Reshaping a nanobody against sulfite reductase

The target is sulfite reductase, possibly just one domain of it, and the binder is a 114-residue nanobody.

Target sequence: MDKEELKKAIYQLIEQSAGKKKYKQADVIKHFRQQGIPDAETKAAIRELIDAGDLIYTYFGGSYIELGEKRKGA

Starting binder: QVQLVETGGGLVQPGGSLRLSCTASGFDFEDSIMTWYRQAPGKQRELVAVIDPPSGPANYTDSVRGRFTISRDNTKNMVYLQMNSLKPEDTAVYYCNVDDSDSWGQGTQVTVSS

Computed backbone of the complex, before any changes:
Amino acid sequence: MDKEELKKAIYQLIEQSAGKKKYKQADVIKHFRQQGIPDAETKAAIRELIDAGDLIYTYFGGSYIELGEKRKGA
Amino acid sequence: QVQLVETGGGLVQPGGSLRLSCTASGFDFEDSIMTWYRQAPGKQRELVAVIDPPSGPANYTDSVRGRFTISRDNTKNMVYLQMNSLKPEDTAVYYCNVDDSDSWGQGTQVTVSS
Repeated sequence: MDKEELKKAIYQLIEQSAGKKKYKQADVIKHFRQQGIPDAETKAAIRELIDAGDLIYTYFGGSYIELGEKRKGA
Repeated sequence: QVQLVETGGGLVQPGGSLRLSCTASGFDFEDSIMTWYRQAPGKQRELVAVIDPPSGPANYTDSVRGRFTISRDNTKNMVYLQMNSLKPEDTAVYYCNVDDSDSWGQGTQVTVSS
């Protein structure tokens, strides 16, 4: 799976679970490890999605990955 | 295999300082979220500080904001917690964690007592 396909799959995982389950970074890594994706590749893809603003880290008694917030009035 | 080793705890008087260290191995450190948690006797483990990869930003629970500083050294696979102006309420076992996983080290005891 190339980097762009992996990024899309990660984004879809978070998007499909929005409002149902909050994913910790360890949970996302495990999800793709079970599909044969090396942990380092998943982490690098998450970093690109975070840097682009497509995903964000949030904190509520722990750390989680959620959909990025669109800019309003910018 | 994820391994986390916390050091730097000890006994200190109120108002004192300690620096905790966490050595991490078995994962790609630079892209990991690193956190400090603490657990006092009879209480649930609570989040203290978090630092986003690769070098921040950091976030803190309200009770330690302005007193504690989390930092990381990606070349040494280390995360630190500088604890200043310590209070008896800060007494706990402190644990580092990676990616908010279920992998835990032994922790390091911090005791703040006169």

The target's site spans helix residues Q25, A26, I29, A40, K43, A44 and R47, strand residues Y57, Y59 and S63, and loop residues K24, G61 and G62. Numbering runs sequentially along each chain, without an antibody scheme.

Every structure and outcome here is computed, not measured in an assay. All replacements are in the binder, and each variant is built on and compared with the baseline, the best design so far.

Should I prioritize D100->Y when choosing binders to make?

Prediction: No, binding falls sharply. In CDR3, D100 forms a salt bridge with target K24 and a hydrogen bond to the backbone of target S63. The tyrosine variant cannot be placed reliably on the target, perhaps because a bulky neutral ring cannot stand in for a small acid.

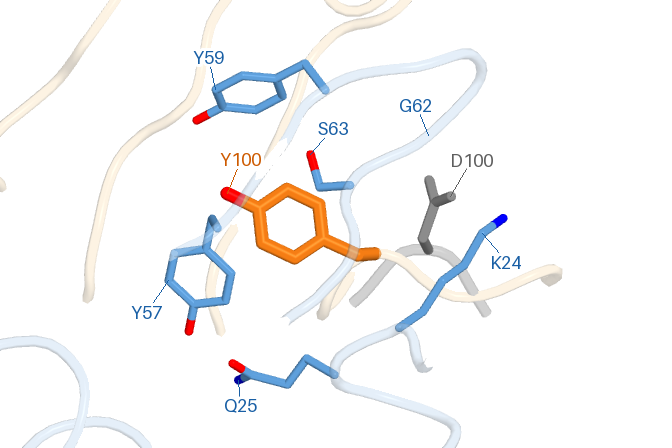
D100->Y near target K24 and S63, with the old side chain gray, the new one orange and target residues blue. Only one of the repeated predictions is pictured each time, with dashes for its possible hydrogen bonds; the description keeps to bonds found in a majority of the models.

Is D31->E expected to compromise binding relative to the baseline?

Prediction: Yes, it weakens it. In CDR1, D31 rests against target K43 and hydrogen-bonds through its backbone to target Q25. Glutamate keeps both contacts and also reaches target R47, so the contacts do not explain the decline.

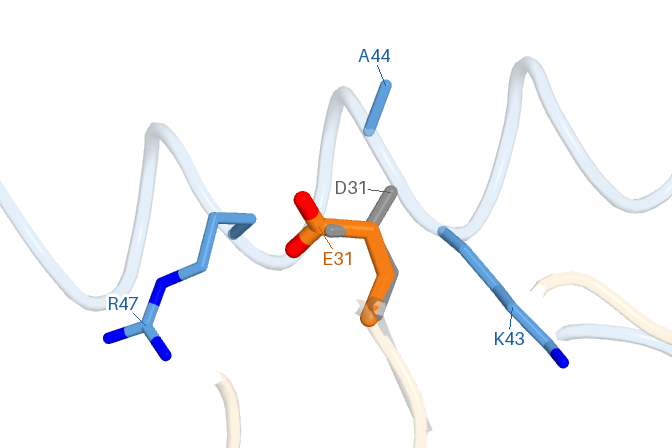
D31->E beside target K43, A44 and R47.

I'm deciding whether to order S32->Q. Should it bind better or worse than the baseline?

Prediction: Much worse. S32 in CDR1 hydrogen-bonds to target K43, whereas the glutamine variant has no dependable binding position. Glutamine can form hydrogen bonds too, so its length may be the difficulty.

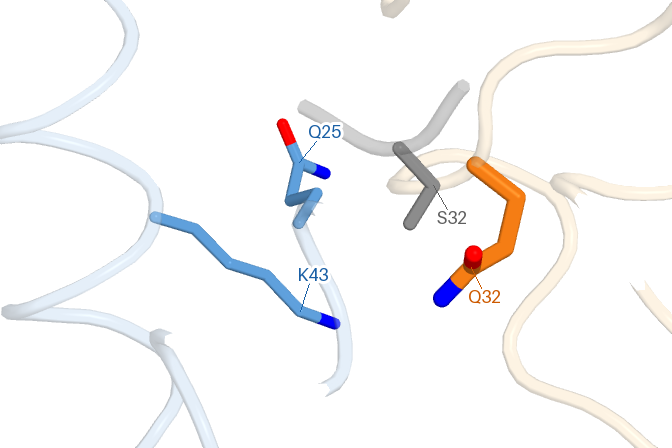
S32->Q with target Q25 and K43.

If we swap in D52->E, does the modelled hold on the target change?

Prediction: Yes, it holds on better. D52 in CDR2 lies against target Y57 and hydrogen-bonds to target Y59. Glutamate preserves both contacts and adds packing against Y59, although binder I33 loses touch with target S63. The extra methylene plausibly gives the acid a more comfortable reach across the tyrosines. This variant becomes the baseline.

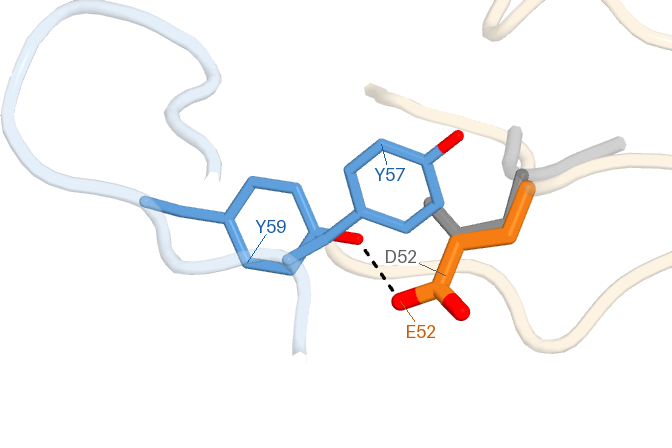
D52->E beside target Y57 and Y59.

Does S101->P deserve priority?

Prediction: No, binding drops steeply. S101 in CDR3 only grazes target A26, yet with proline no convincing complex emerges. Proline restricts the backbone and lacks an amide hydrogen, so it may distort the loop carrying binder D99 and D100.

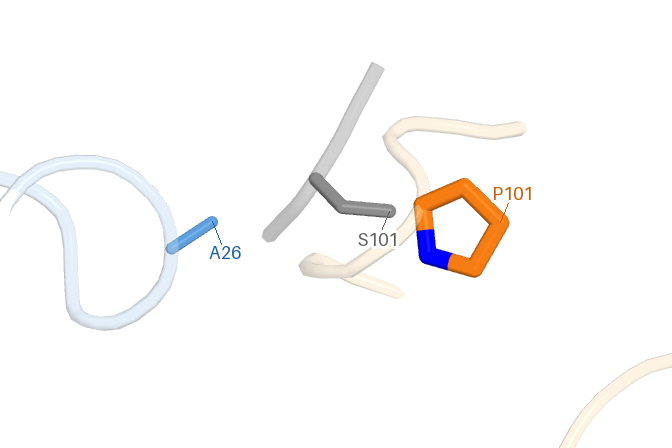
S101->P near target A26.

Is binding likely to suffer with D31->T?

Prediction: Yes, severely. In this baseline, D31 also forms a salt bridge with target R47. Threonine keeps the contacts with target Q25 and K43 and adds a hydrogen bond to K43, but forfeits the bridge. Binder P53 gains a backbone hydrogen bond to R47, while binder L47, P53 and P54 each lose a packing contact. Charge probably matters here, though the glutamate result shows it is not everything.

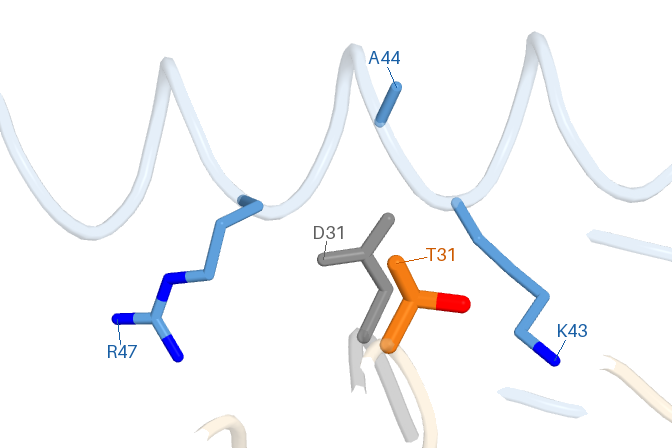
D31->T beside target K43, A44 and R47.

Would an order for D99->I bring a stronger or weaker predicted binder?

Prediction: A far weaker one. D99 in CDR3 nestles against target Q25, A26 and I29, hydrogen-bonds to Q25, pairs backbones with A26 and forms a salt bridge with target K43. The isoleucine variant finds no reliable fit, probably because a hydrocarbon side chain cannot satisfy those polar partners.

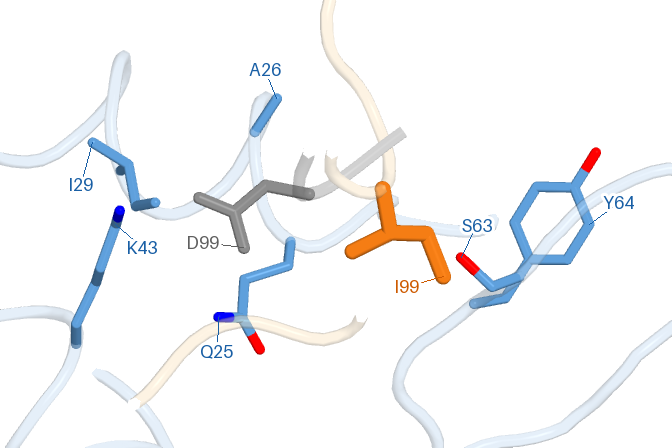
D99->I laid onto the earlier design's pose, with target Q25, A26, I29 and K43 among the residues shown.

With D28->T + D99->N swapped in, should the binder hold on any differently?

Prediction: Yes, it loses much of its hold. D28 in CDR1 only brushes target A40 and K43, and threonine there makes a backbone hydrogen bond to K43. N99 retains the aspartate's contacts except the salt bridge to K43. Binder D31 switches its own bridge from target R47 to K43, and binder D100 gains packing on target S63. Removing two acids beside a basic patch is a plausible cause, but their effects cannot be separated.

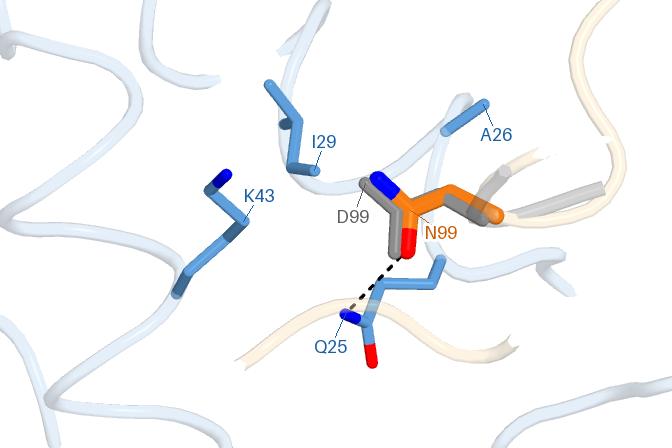
D99->N with target Q25, A26, I29 and K43.

Should V50->I move up my list?

Prediction: No, binding falls. V50 in CDR2 sits against target Y59. Isoleucine keeps that contact and reaches target S63, while binder E52 stops packing against Y59. The added bulk may crowd the tyrosine.

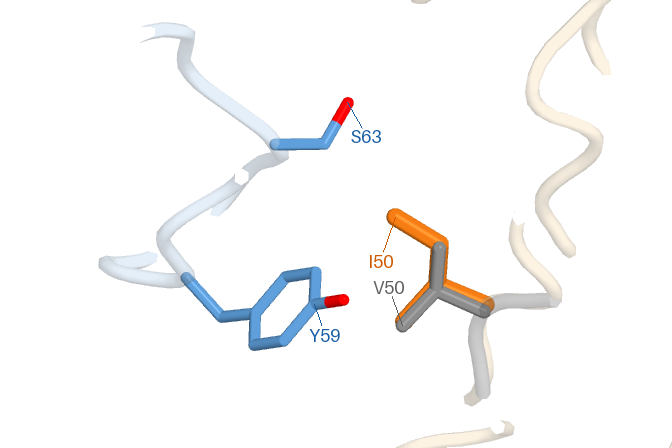
V50->I beside target Y59 and S63.

Does F27->N + P54->G come at a cost in predicted binding?

Prediction: No, it is an improvement. Position 27 in CDR1 makes no lasting target contact as either residue. In CDR2, P54 leans on target R47, which glycine scarcely reaches. Binder P53 takes over that packing, and binder E52 loses its packing on target Y59. The contacts offer no clear reason for the gain, and neither replacement can be credited alone. Both join the baseline.

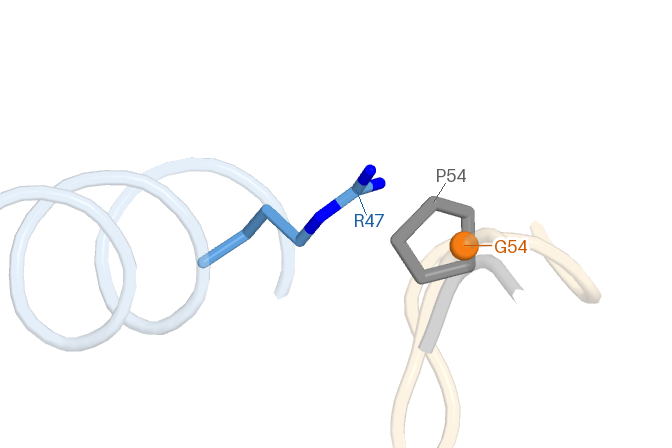
P54->G near target R47.

If I order V50->A, should I expect better or worse binding?

Prediction: Better. Alanine still touches target Y59, as valine does, and binder I33 now packs against that ring too. Together with the isoleucine result, this suggests that a small side chain at 50 lets the tyrosine settle among its binder neighbours. The replacement is carried forward.

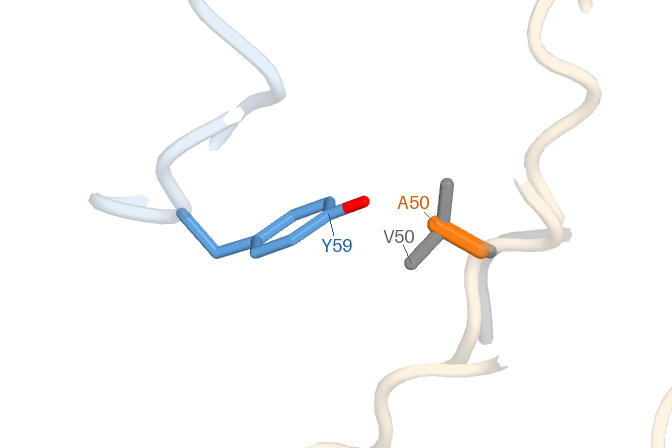
V50->A beside target Y59.

Does swapping in S101->G + D102->E alter the modelled grip?

Prediction: Not really, it is about the same. Before and after, position 101 just skims target A26 and position 102 has no persistent contact. This edge of CDR3 appears to tolerate flexibility, in contrast to proline's rigidity. The baseline stays.

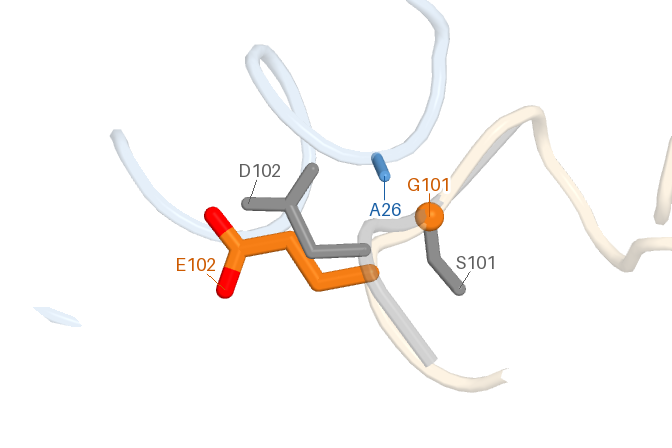
S101->G + D102->E near target A26.

Is there reason to prioritize D31->E + N59->F?

Prediction: No particular reason, as binding is essentially unchanged. E31 keeps the aspartate's contacts, including the salt bridge to target R47, and adds packing on R47. In CDR2, F59 lies against target Y59 as asparagine does. Binder D28 loses a salt bridge it makes with target K43 in this baseline. Since D31->E alone fares worse on the starting design, either phenylalanine compensates or the changed background accommodates glutamate. Neither replacement is kept.

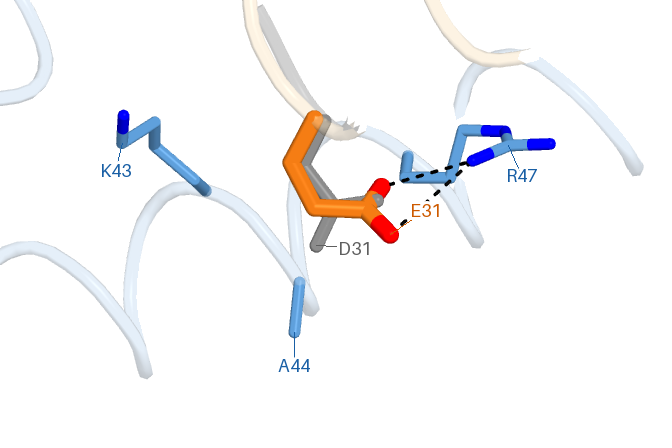
D31->E with target K43, A44 and R47.

Is D99->I + D100->R expected to compromise binding?

Prediction: Yes, heavily. The baseline has D99 linked to target Q25, A26 and K43, and D100 resting on target K24 and hydrogen-bonding to both the backbone and side chain of target S63. The variant has no trustworthy bound arrangement. Arginine near K24 could be repelled, but D99->I alone causes a similar collapse, so arginine's share is unknown.

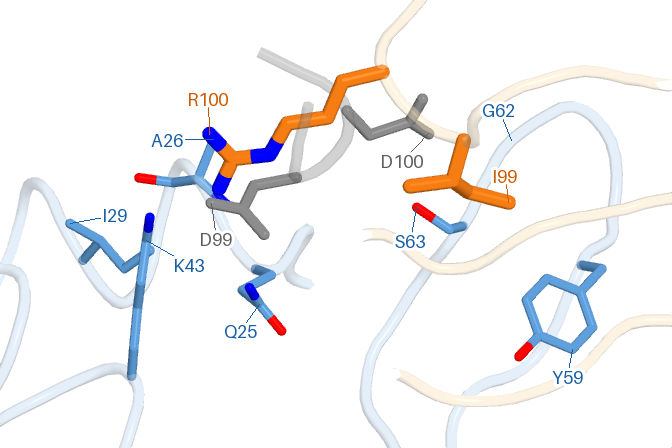
D99->I + D100->R with nearby target residues including Q25, K43 and S63.

I'm considering ordering G54->P. Is it likely to bind better or worse?

Prediction: Neither, it is about the same. Proline restores the packing on target R47 that glycine nearly lacks, while binder I33 loses contact with target Q25. This hints that the earlier paired gain owes more to F27->N, although the background now includes A50. Glycine stays.

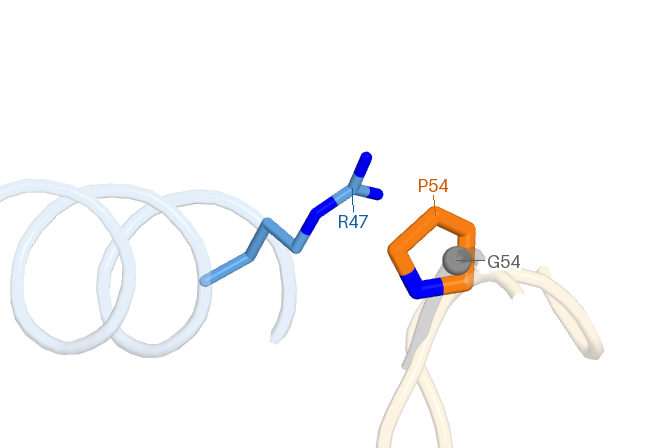
G54->P near target R47.

If we swap in N27->D, does the predicted hold shift?

Prediction: Not appreciably. Neither residue makes steady contact with the target, so the extra charge presumably has no partner within reach. Asparagine stays.

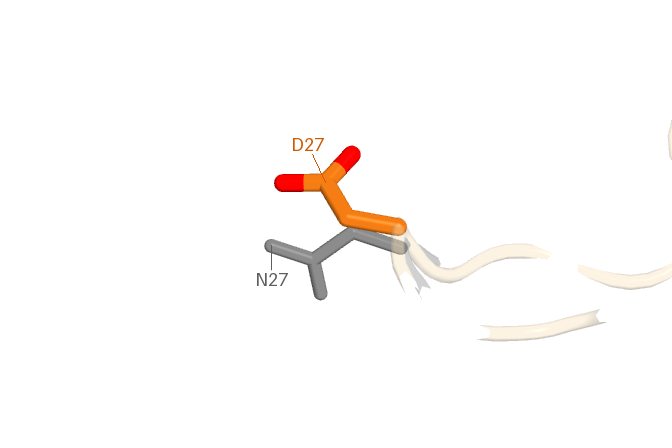
N27->D, with no target residue close enough to be drawn.

The best design overall carries F27->N + V50->A + D52->E + P54->G. It is predicted to bind far better than the starting binder, with a confidently modelled interface.

Final binder: QVQLVETGGGLVQPGGSLRLSCTASGNDFEDSIMTWYRQAPGKQRELVAAIEPGSGPANYTDSVRGRFTISRDNTKNMVYLQMNSLKPEDTAVYYCNVDDSDSWGQGTQVTVSS

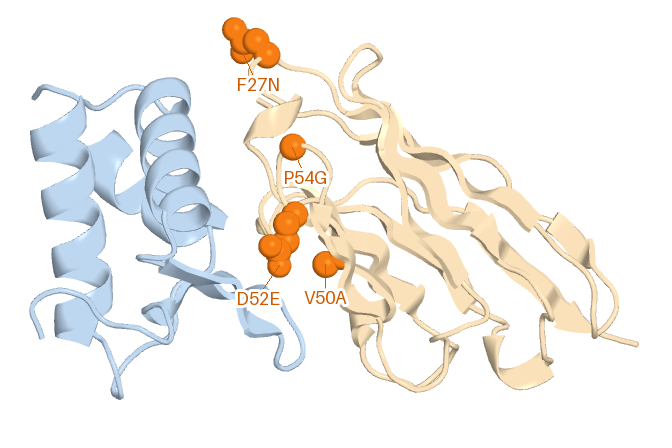
The final complex, with the target pale blue, the binder pale orange and side chains that differ from the start as orange spheres.

What does this target want from a binder?

The predictions favor short acidic and polar side chains facing the target's basic patch. Binder D99 and D28 form salt bridges with target K43, binder S32 hydrogen-bonds to it, and binder D31 pairs with target R47. D99 also engages target Q25 and A26, while binder D100 sits by target K24 and hydrogen-bonds to target S63.

Around target Y57 and Y59, the predictions favor a close, uncrowded fit: alanine at binder position 50, the longer glutamate at 52, and packing from binder I33, L47, P53 and N59. Binder position 54 accepts glycine or proline, and 27 accepts asparagine or aspartate.

In the binder, they argue against removing the acids at 31, 99 and 100, enlarging the side chains at 32 and 50, and placing proline at 101. An added contact is not enough on its own, since several variants gain one and are still predicted to bind worse.